Designing a minibinder against Thomasclavelia thioredoxin

The target is thioredoxin from Thomasclavelia: MKKILVLLSLMLIIVGCQSKNSNKDINSNNKNELIEIDKKGDLEKITDGYIYFSSKECPLCLEVAPLVKEEVKVKEIDYNIYHFDISEMLEKDIYTSEELLKLCNTYYIQALPTILKLKNGNEVSRFPSDHSKELDELSKELKDFFEEK

The starting design is a helical minibinder of 89 residues: NKIEEASKKSLKRQIKALEEFIKIVENEEIKKELEELLEEAKEKKKKAKNAKERRVAFSEIAKKYEKIIKKHGNEEGKEIFIKINLLPQ

This is the structural model for those sequences.
């Protein structure tokens, strides 16, 4: 099978989404809130914006979550910020453990929290550069991360 | 409180993951490097006094683990460690 055929199939899926007039959902996220991913397959459709990976059982995630929420609240961020809570995916049976392992391998998620910035289906940067940084340093890095073009 | 509990559980999971992988790894060079890392993880856990210090210890050990596994190209080690450290039991 050729890579070109797979890409064409993905584009056909995107065109299909057009028929539901879901532009209102995009506009409603302008209230400076995270967009919670709650359906299987929706993560893989994201080609532009931020994907924020976290878990409720991750200590650093618990410390960073209020920092992310504050930045989203006070900044005009041009891109959607999607939130993928790994623990919630398991709790609600949206994904199995094996499927989540595959997704983490696909996106190269080896530590939490991780925020990816995507443009045209490609990762252009990620937060944090080093999970062992002090929280004050992480806070500064997070501010710079959302300000990058 | 919840952060303190999570940080303690996280370090215990990390140490358990290292111990279990060491038992099954066949490559003696990887095994030796993991045994040294395990001892470092235990020492850092013993010295860590609060959630912040435990988080730093976790991140430092995870970073060294990643280097070991990448150096030797061990795909099973990547999947096992990710599964245990990222996904709830």
């Amino acid at each position: 099978m050729k890579k070109i055929l797979v890409l064409l199939s993905l584009m056909l899926i995107i065109v299909g989404c057009q028929s539901k007039n879901s532009n209102k959902d995009i506009n409603s996220n302008n209230k400076n809130e995270l967009i919670e991913i709650d359906k299987k397959g929706d993560l893989e459709k994201i080609t532009d914006g931020y994907i924020y990976f976290s878990s409720k059982e991750c200590p650093l995630c618990l410390e960073v979550a209020p920092l992310v929420k504050e930045e989203v609240k006070v900044k005009e961020i041009d891109y959607n910020i999607y939130h993928f809570d790994i623990s919630e995916m398991l709790e609600k049976d949206i994904y199995t453990s094996e499927e989540l392992l595959k997704l983490c391998n696909t996106y190269y998620i080896q530590a939490l929290p991780t925020i990816l910035k995507l443009k045209n289906g490609n990762e252009v940067s990620r937060f944090p550069s080093d999970h062992s940084k002090e929280l004050d340093e992480l806070s500064k890095e997070l501010k710079d991360f959302f300000e990058e073009k | 409180n919840k952060i303190e509990e999570a940080s303690k559980k996280s370090l215990k999971r990390q140490i358990k993951a290292l111990e279990e992988f060491i038992k099954i790894v066949e490559n003696e060079e990887i095994k030796k490097e993991l045994e040294e890392l395990l001892e470092e993880a235990k020492e850092k856990k013993k010295k860590a006094k609060n959630a912040k210090e435990r988080r730093v210890a976790f991140s430092e050990i995870a970073k060294k683990y990643e280097k070991i596994i990448k150096k030797h190209g061990n795909e099973e080690g990547k999947e096992i460690f990710i599964k245990i450290n990222l996904l709830p039991q």

The binder's first helix lies over the target from Glu57 to Glu63, and its third helix meets target Leu60, Tyr108 and the loop from Asp130 to Glu134. Its fourth helix and tail cover a largely hydrophobic patch around target Leu100, Leu101 and Leu112.

All structures and binding outcomes here are computational estimates, with no measurement behind them. Each variant adds binder mutations to the running best, initially the starting design, and is compared with it.

What do Ser10Pro, Arg13Tyr and Lys63Asn do? Computed binding goes down, and the binder cannot be placed reliably. Binder Ser10 normally rests on target Pro59, while Arg13 and Lys63 form salt bridges to target Glu57 and Asp130. Losing those charges could be responsible, as could putting proline inside a helix.

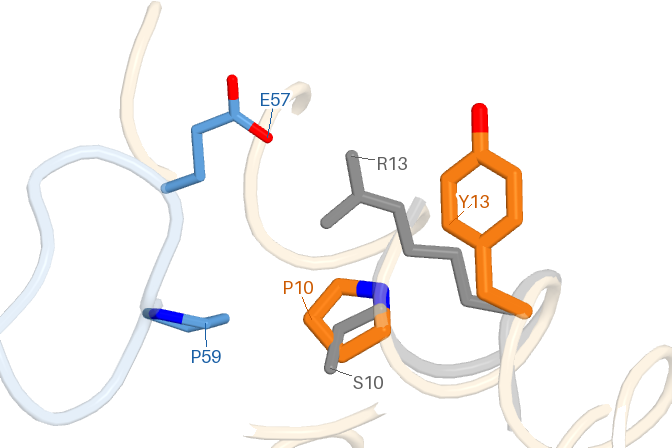
Ser10Pro and Arg13Tyr are laid onto the earlier pose near target Glu57 and Pro59, with old side chains gray, new ones orange and target residues blue. Dashes in these pictures mark polar contacts in a single prediction; the text counts only contacts that most of the models share.

How do Ile3Arg and Ile82Asn fare? The variant is a poorer predicted binder, with no dependable pose. The isoleucines lie against target Leu62 and Glu63, and Leu101 and Gln110, respectively. Charged or polar replacements probably suit those leucines less well.

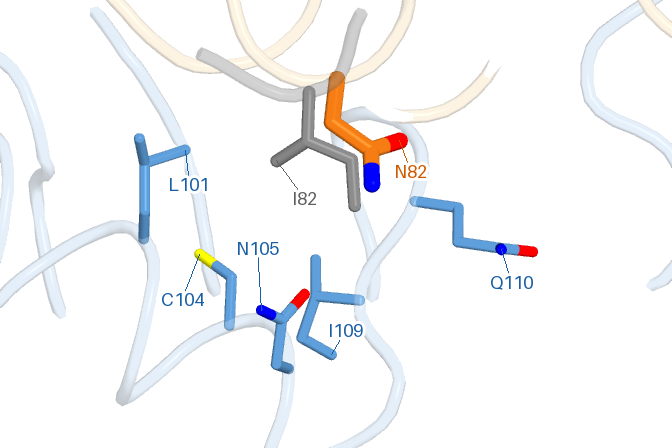
Ile82Asn is shown with target Leu101, Cys104 and Gln110.

What follows from Phe58Tyr, Glu66Asn and Leu87Ile? Computed binding is about the same, so the running best stays. Binder position 58 has no lasting contact either way, and Asn66 gives up the hydrogen bond to target Tyr108. Ile87 keeps target Ser97 and Leu100 and adds Leu101. The loss and gain may be minor, or may cancel.

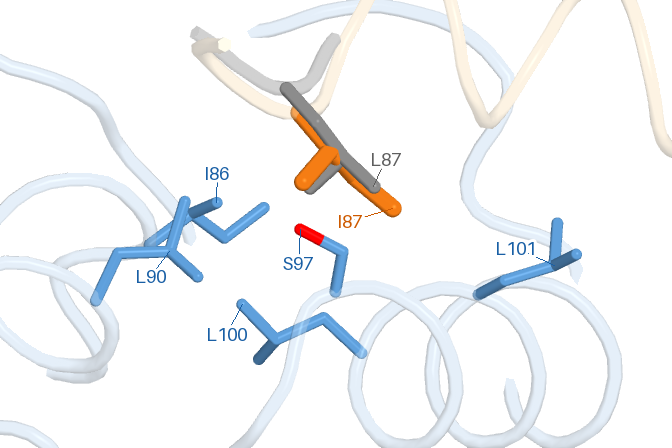
Leu87Ile appears among target Ser97, Leu100 and Leu101.

What about Lys2Phe with Leu87Thr? The modelled interface deteriorates, and its geometry becomes uncertain. Binder Lys2 only grazes target Leu62, whereas Leu87 sits against target Ser97 and Leu100. The smaller, more polar threonine is a plausible cause, though it is not tested alone.

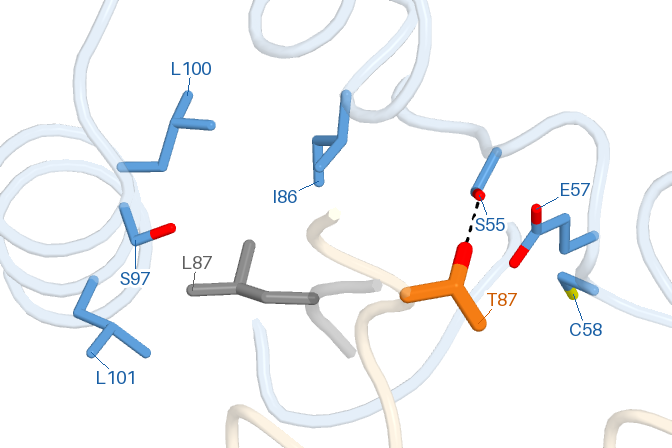
Leu87Thr is drawn with target Ile86, Ser97 and Leu100.

Where do Glu66Leu and Lys83Leu lead? Predicted binding hardly moves, and neither is kept. Binder Leu66 trades the bond to target Tyr108 for a glancing touch on Gln110. Binder Leu83 meets target Leu101 and Leu8, and binder Ile80 reaches target Ile4, but these hydrophobic contacts bring no net benefit.

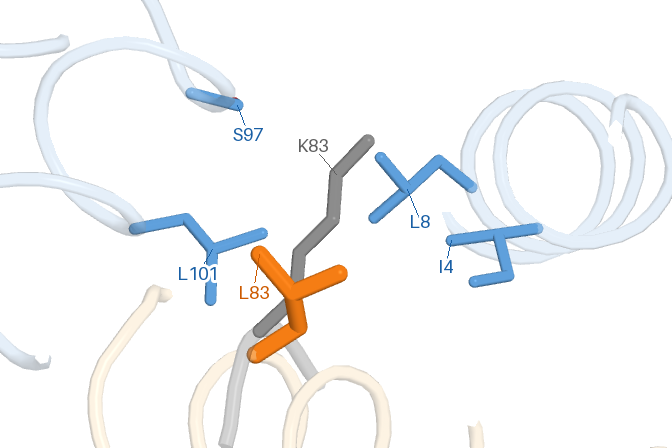
Lys83Leu is shown near target Ile4, Leu8 and Leu101, with the old binder laid onto the new pose.

What happens with Lys70Arg and Leu86Tyr? The variant is a comparable predicted binder and is set aside. Arg70 gains a hydrogen bond to target Gln110. Tyr86 keeps target Ala111 and Leu112, adds Cys58 and hydrogen bonds to Ser55 and the Leu112 backbone, but leaves Cys104, Ile109 and Gln110. This looks like an even exchange.

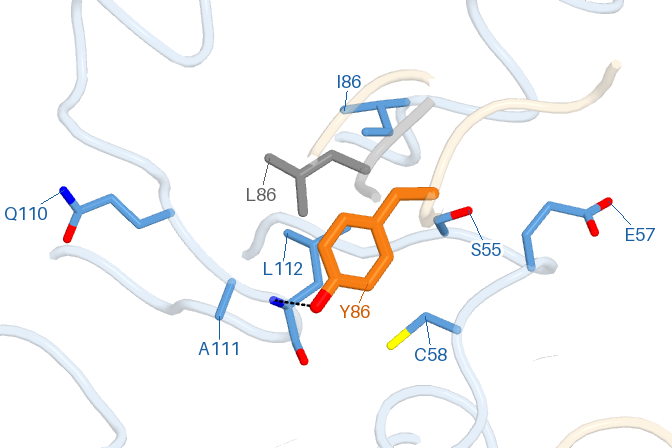
Leu86Tyr appears with target Ser55, Cys58, Ala111 and Leu112.

And Lys2Tyr with Leu86Val? Computed binding stays about level, leaving the running best in place. Tyr2 settles against target Leu62, and the smaller Val86 retains leucine's partners. Binder Phe81 gains target Gln110, while binder Ser7 and Ser10 lose target Pro59 and binder Leu87 loses target Ser97. Position 86 seems tolerant of size.

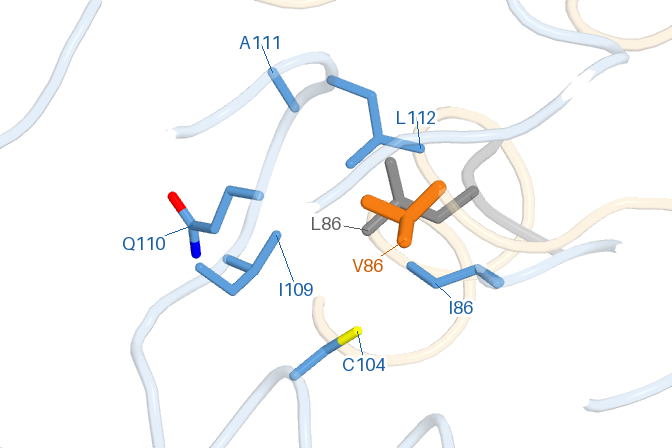
Leu86Val is drawn among target Cys104, Ile109, Ala111 and Leu112.

What comes of Arg55Glu, Glu60Asp and Pro88Thr? Computed binding falls, and no trustworthy pose emerges. Binder Arg55 normally lies on target Leu60 and hydrogen bonds to the Lys133 backbone, a role that shorter, negative glutamate is unlikely to fill. Binder Glu60 has no stable contact, but Pro88 touches target Ser87 and Leu90, so its replacement may also matter.

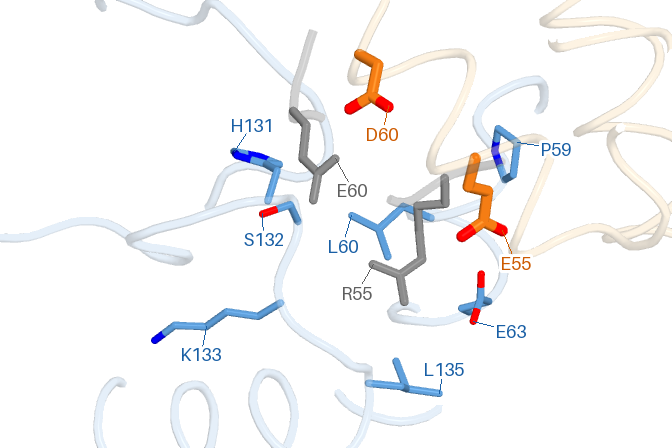
Arg55Glu and Glu60Asp are shown with target Leu60, Glu63 and Lys133.

How do Arg13Asp and Arg55Leu compare? They give a poorer predicted binder whose placement is unresolved. Asp13 puts a negative charge where arginine pairs with target Glu57. Leu55 might still cover target Leu60, but its side chain cannot hydrogen bond. Either mutation could explain the decline.

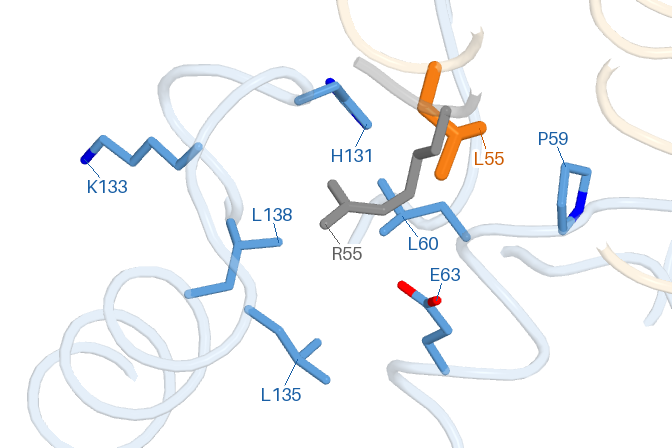
Arg55Leu appears beside target Leu60, Glu63 and Lys133.

What is the effect of Ser59Ala and Lys70Arg? Computed binding is essentially unchanged, and neither is carried forward. Ala59 still rests on target Ser132 but loses serine's hydrogen bond to the target His131 backbone, which suggests that bond is dispensable. Arg70, like the lysine before it, finds no lasting partner here, and binder Glu79 slips off target Leu101.

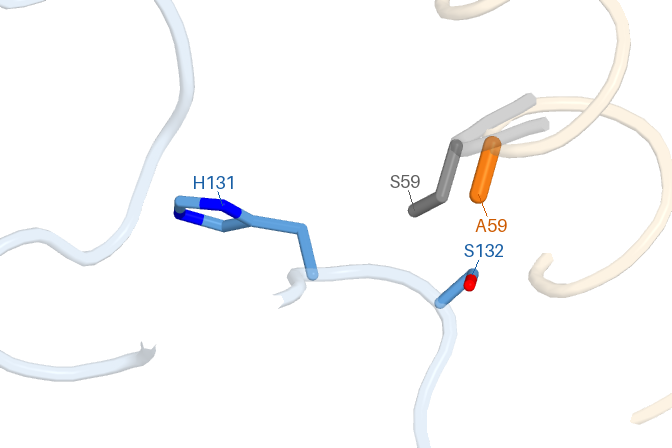
Ser59Ala is shown with target His131 and Ser132.

What if Arg55Glu comes with Glu79Ala? The modelled interface worsens, with no reliable structure to inspect. The charge reversal again threatens the contacts with target Leu60 and Lys133, while alanine shortens a side chain that leans on target Leu101. Suspicion of position 55 grows, though it is never changed alone.

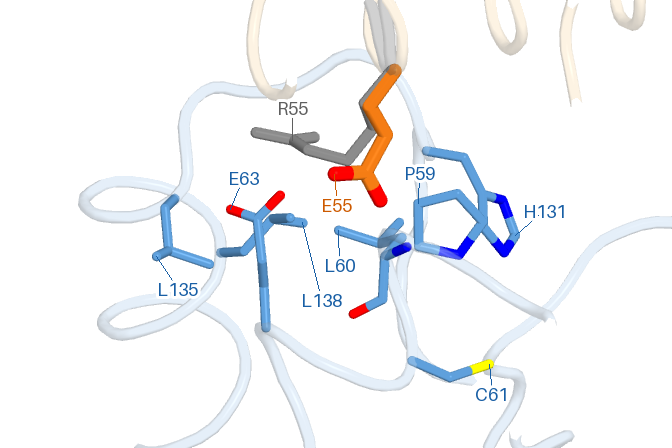
Arg55Glu is laid onto the earlier pose near target Leu60, Glu63 and His131.

How do Glu66Phe and Glu79Asp turn out? Computed binding goes up sharply, and this variant becomes the running best. Phe66 exchanges the hydrogen bond to target Tyr108 for packing against Gln110. The shorter Asp79 stays on target Leu101 and adds a hydrogen bond to Asn105. Elsewhere, binder Arg13 bonds to the target Glu57 backbone, and binder Lys83 and Leu87 reach target Leu101 and Ile86, respectively, while binder residues 86 to 88 lose target Cys104, Ser97 and Leu90. A broad ring may cover target Gln110 better than the asparagine or leucine tried earlier, and aspartate may have the right reach for target Asn105, but their contributions cannot be separated.

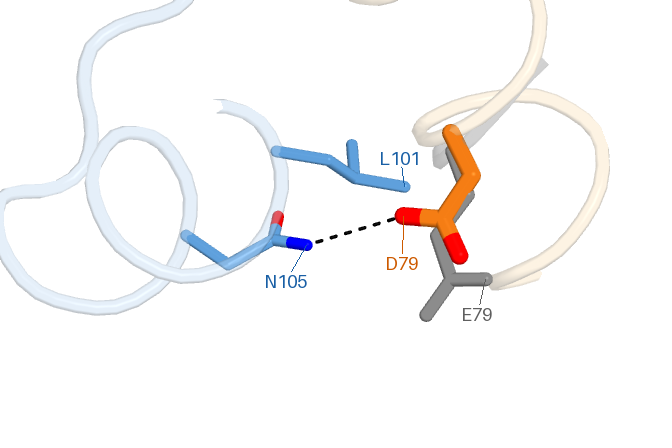
Glu79Asp appears with target Leu101 and Asn105.

What do Lys63Gln and Phe81Leu bring? The variant is a much poorer predicted binder and is discarded. Binder Lys63 forms a salt bridge to target Asp130 and a hydrogen bond to Ser132, whereas neutral Gln63 only brushes them. Leu81 loses phenylalanine's faint touch on target Gln110, and the newly gained contacts of binder Arg13, Lys83 and Leu87 disappear. The missing charge pair is the likeliest cause.

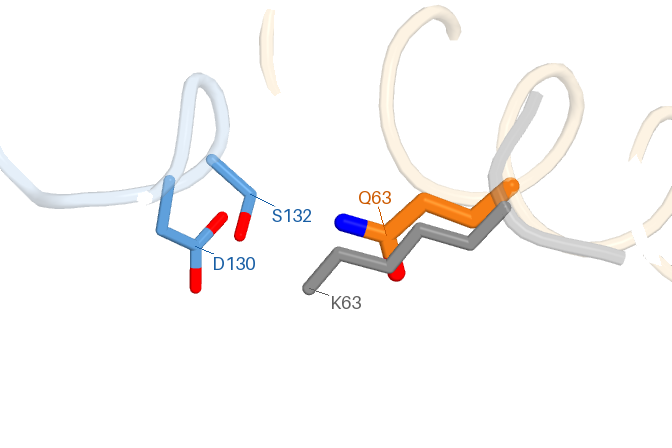
Lys63Gln is drawn beside target Asp130 and Ser132.

What about Ile82Phe, Leu87Phe and Pro88Trp? The modelled interface deteriorates markedly, so none is kept. Phe82 holds target Leu101 but swaps Cys104 for Asn105 and Gln110, and binder Asp79 loses its bond to that asparagine. Phe87 gives up target Leu101, and Trp88 loses the contact that proline now makes with target Glu57. The larger rings may be too bulky for this patch.

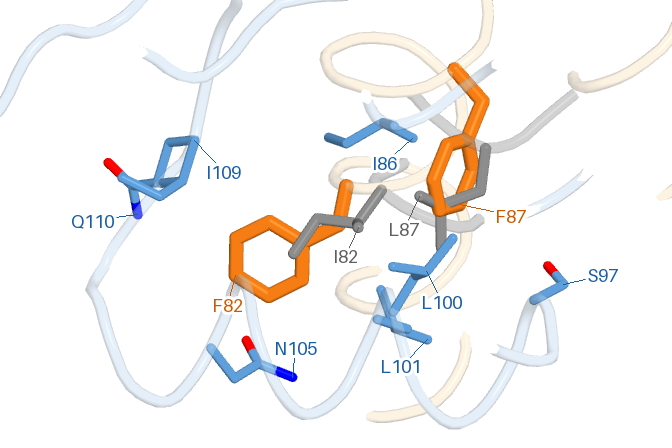
Leu87Phe and Ile82Phe are shown among target Ile86, Leu100, Leu101 and Asn105.

Where do Ser10Phe and Leu87Val lead? Computed binding drops steeply, and the running best stands. Phe10 spreads from target Pro59 onto Glu57 and Cys58, while binder Arg13 loses its bond to the target Glu57 backbone. Val87 keeps target Leu100 but trades Ile86 and Leu101 for Leu90 and Ser97. The ring may displace the first helix, or valine may be too short for its patch.

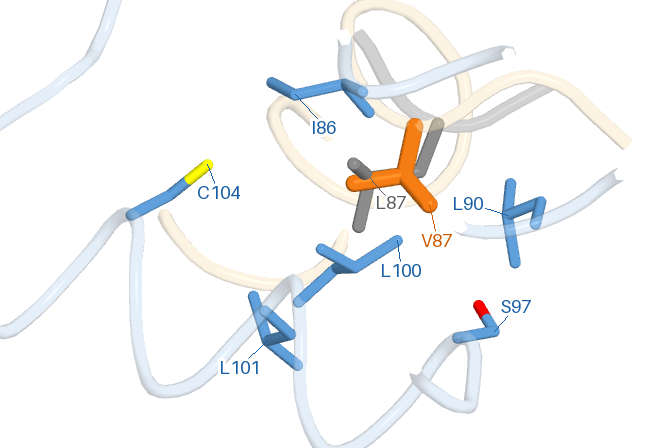
Leu87Val appears with target Ile86, Leu90, Leu100 and Leu101.

What follows from Ile30Ala, Lys78Arg and Leu87Ile? The modelled interface improves, and all three join the running best. Ile87 keeps target Ile86, Leu100 and Leu101 and adds Leu90 and Ser97. Binder position 30, in the second helix, has no regular target contact, and Arg78 only skims target Asn105 and Gln110, as lysine does, plus Tyr108. Isoleucine's fit is a plausible explanation, although the same mutation brings no net gain alongside Phe58Tyr and Glu66Asn, so context or its companions may matter.

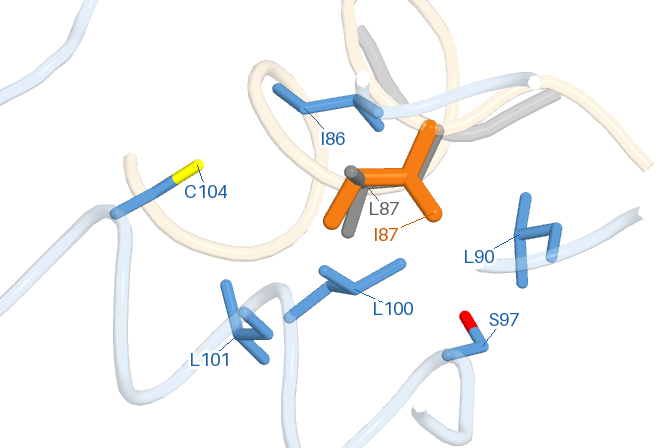
Leu87Ile is drawn among target Ile86, Leu90, Ser97, Leu100 and Leu101.

How do Ala6Gly, Arg55Gly and Asp79Val fare? The result is a far poorer predicted binder, with no credible pose. In the running best, binder Ala6 rests on target Pro59, and binder Arg55 covers target Leu60, pairs with Glu63 and bonds to the backbones of His131 and Lys133. Glycine removes both side chains and may loosen the helices, while valine cannot replace aspartate's bond to target Asn105. Any of these could contribute.

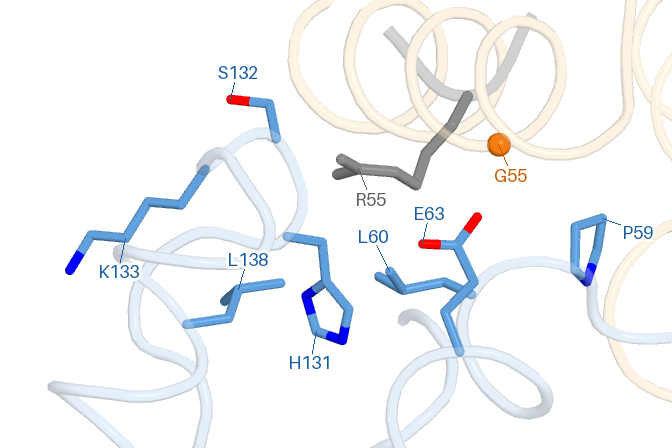
Arg55Gly is shown with target Leu60, Glu63, His131 and Lys133.

The overall best, a far better predicted binder than the start, carries Ile30Ala, Glu66Phe, Lys78Arg, Glu79Asp and Leu87Ile: NKIEEASKKSLKRQIKALEEFIKIVENEEAKKELEELLEEAKEKKKKAKNAKERRVAFSEIAKKYFKIIKKHGNEEGRDIFIKINLIPQ

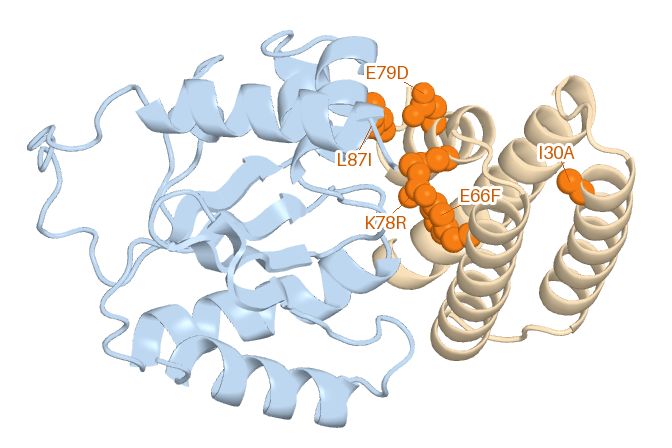
The final complex has the target in pale blue, the binder in pale orange and the side chains that differ from the start as orange spheres.

What does this target want from a binder? The predictions favor positive side chains facing its acidic residues: binder Arg13, Lys52, Arg55 and Lys63 opposite target Glu57, Glu134, Glu63 and Asp130, respectively. They favor small residues at binder positions 6, 7 and 10 over target Pro59, and aliphatic ones at 3, 82, 86 and 87, though 86 also tolerates tyrosine. The largest computed gain pairs binder Phe66 on target Gln110 with binder Asp79 bonded to target Asn105.

Because mutations always come in groups, each preference is an inference. With that caution, the predictions argue against replacing binder Arg13, Arg55 or Lys63, putting proline or glycine into the contacting helices, and using polar or aromatic side chains at binder positions 82 and 87.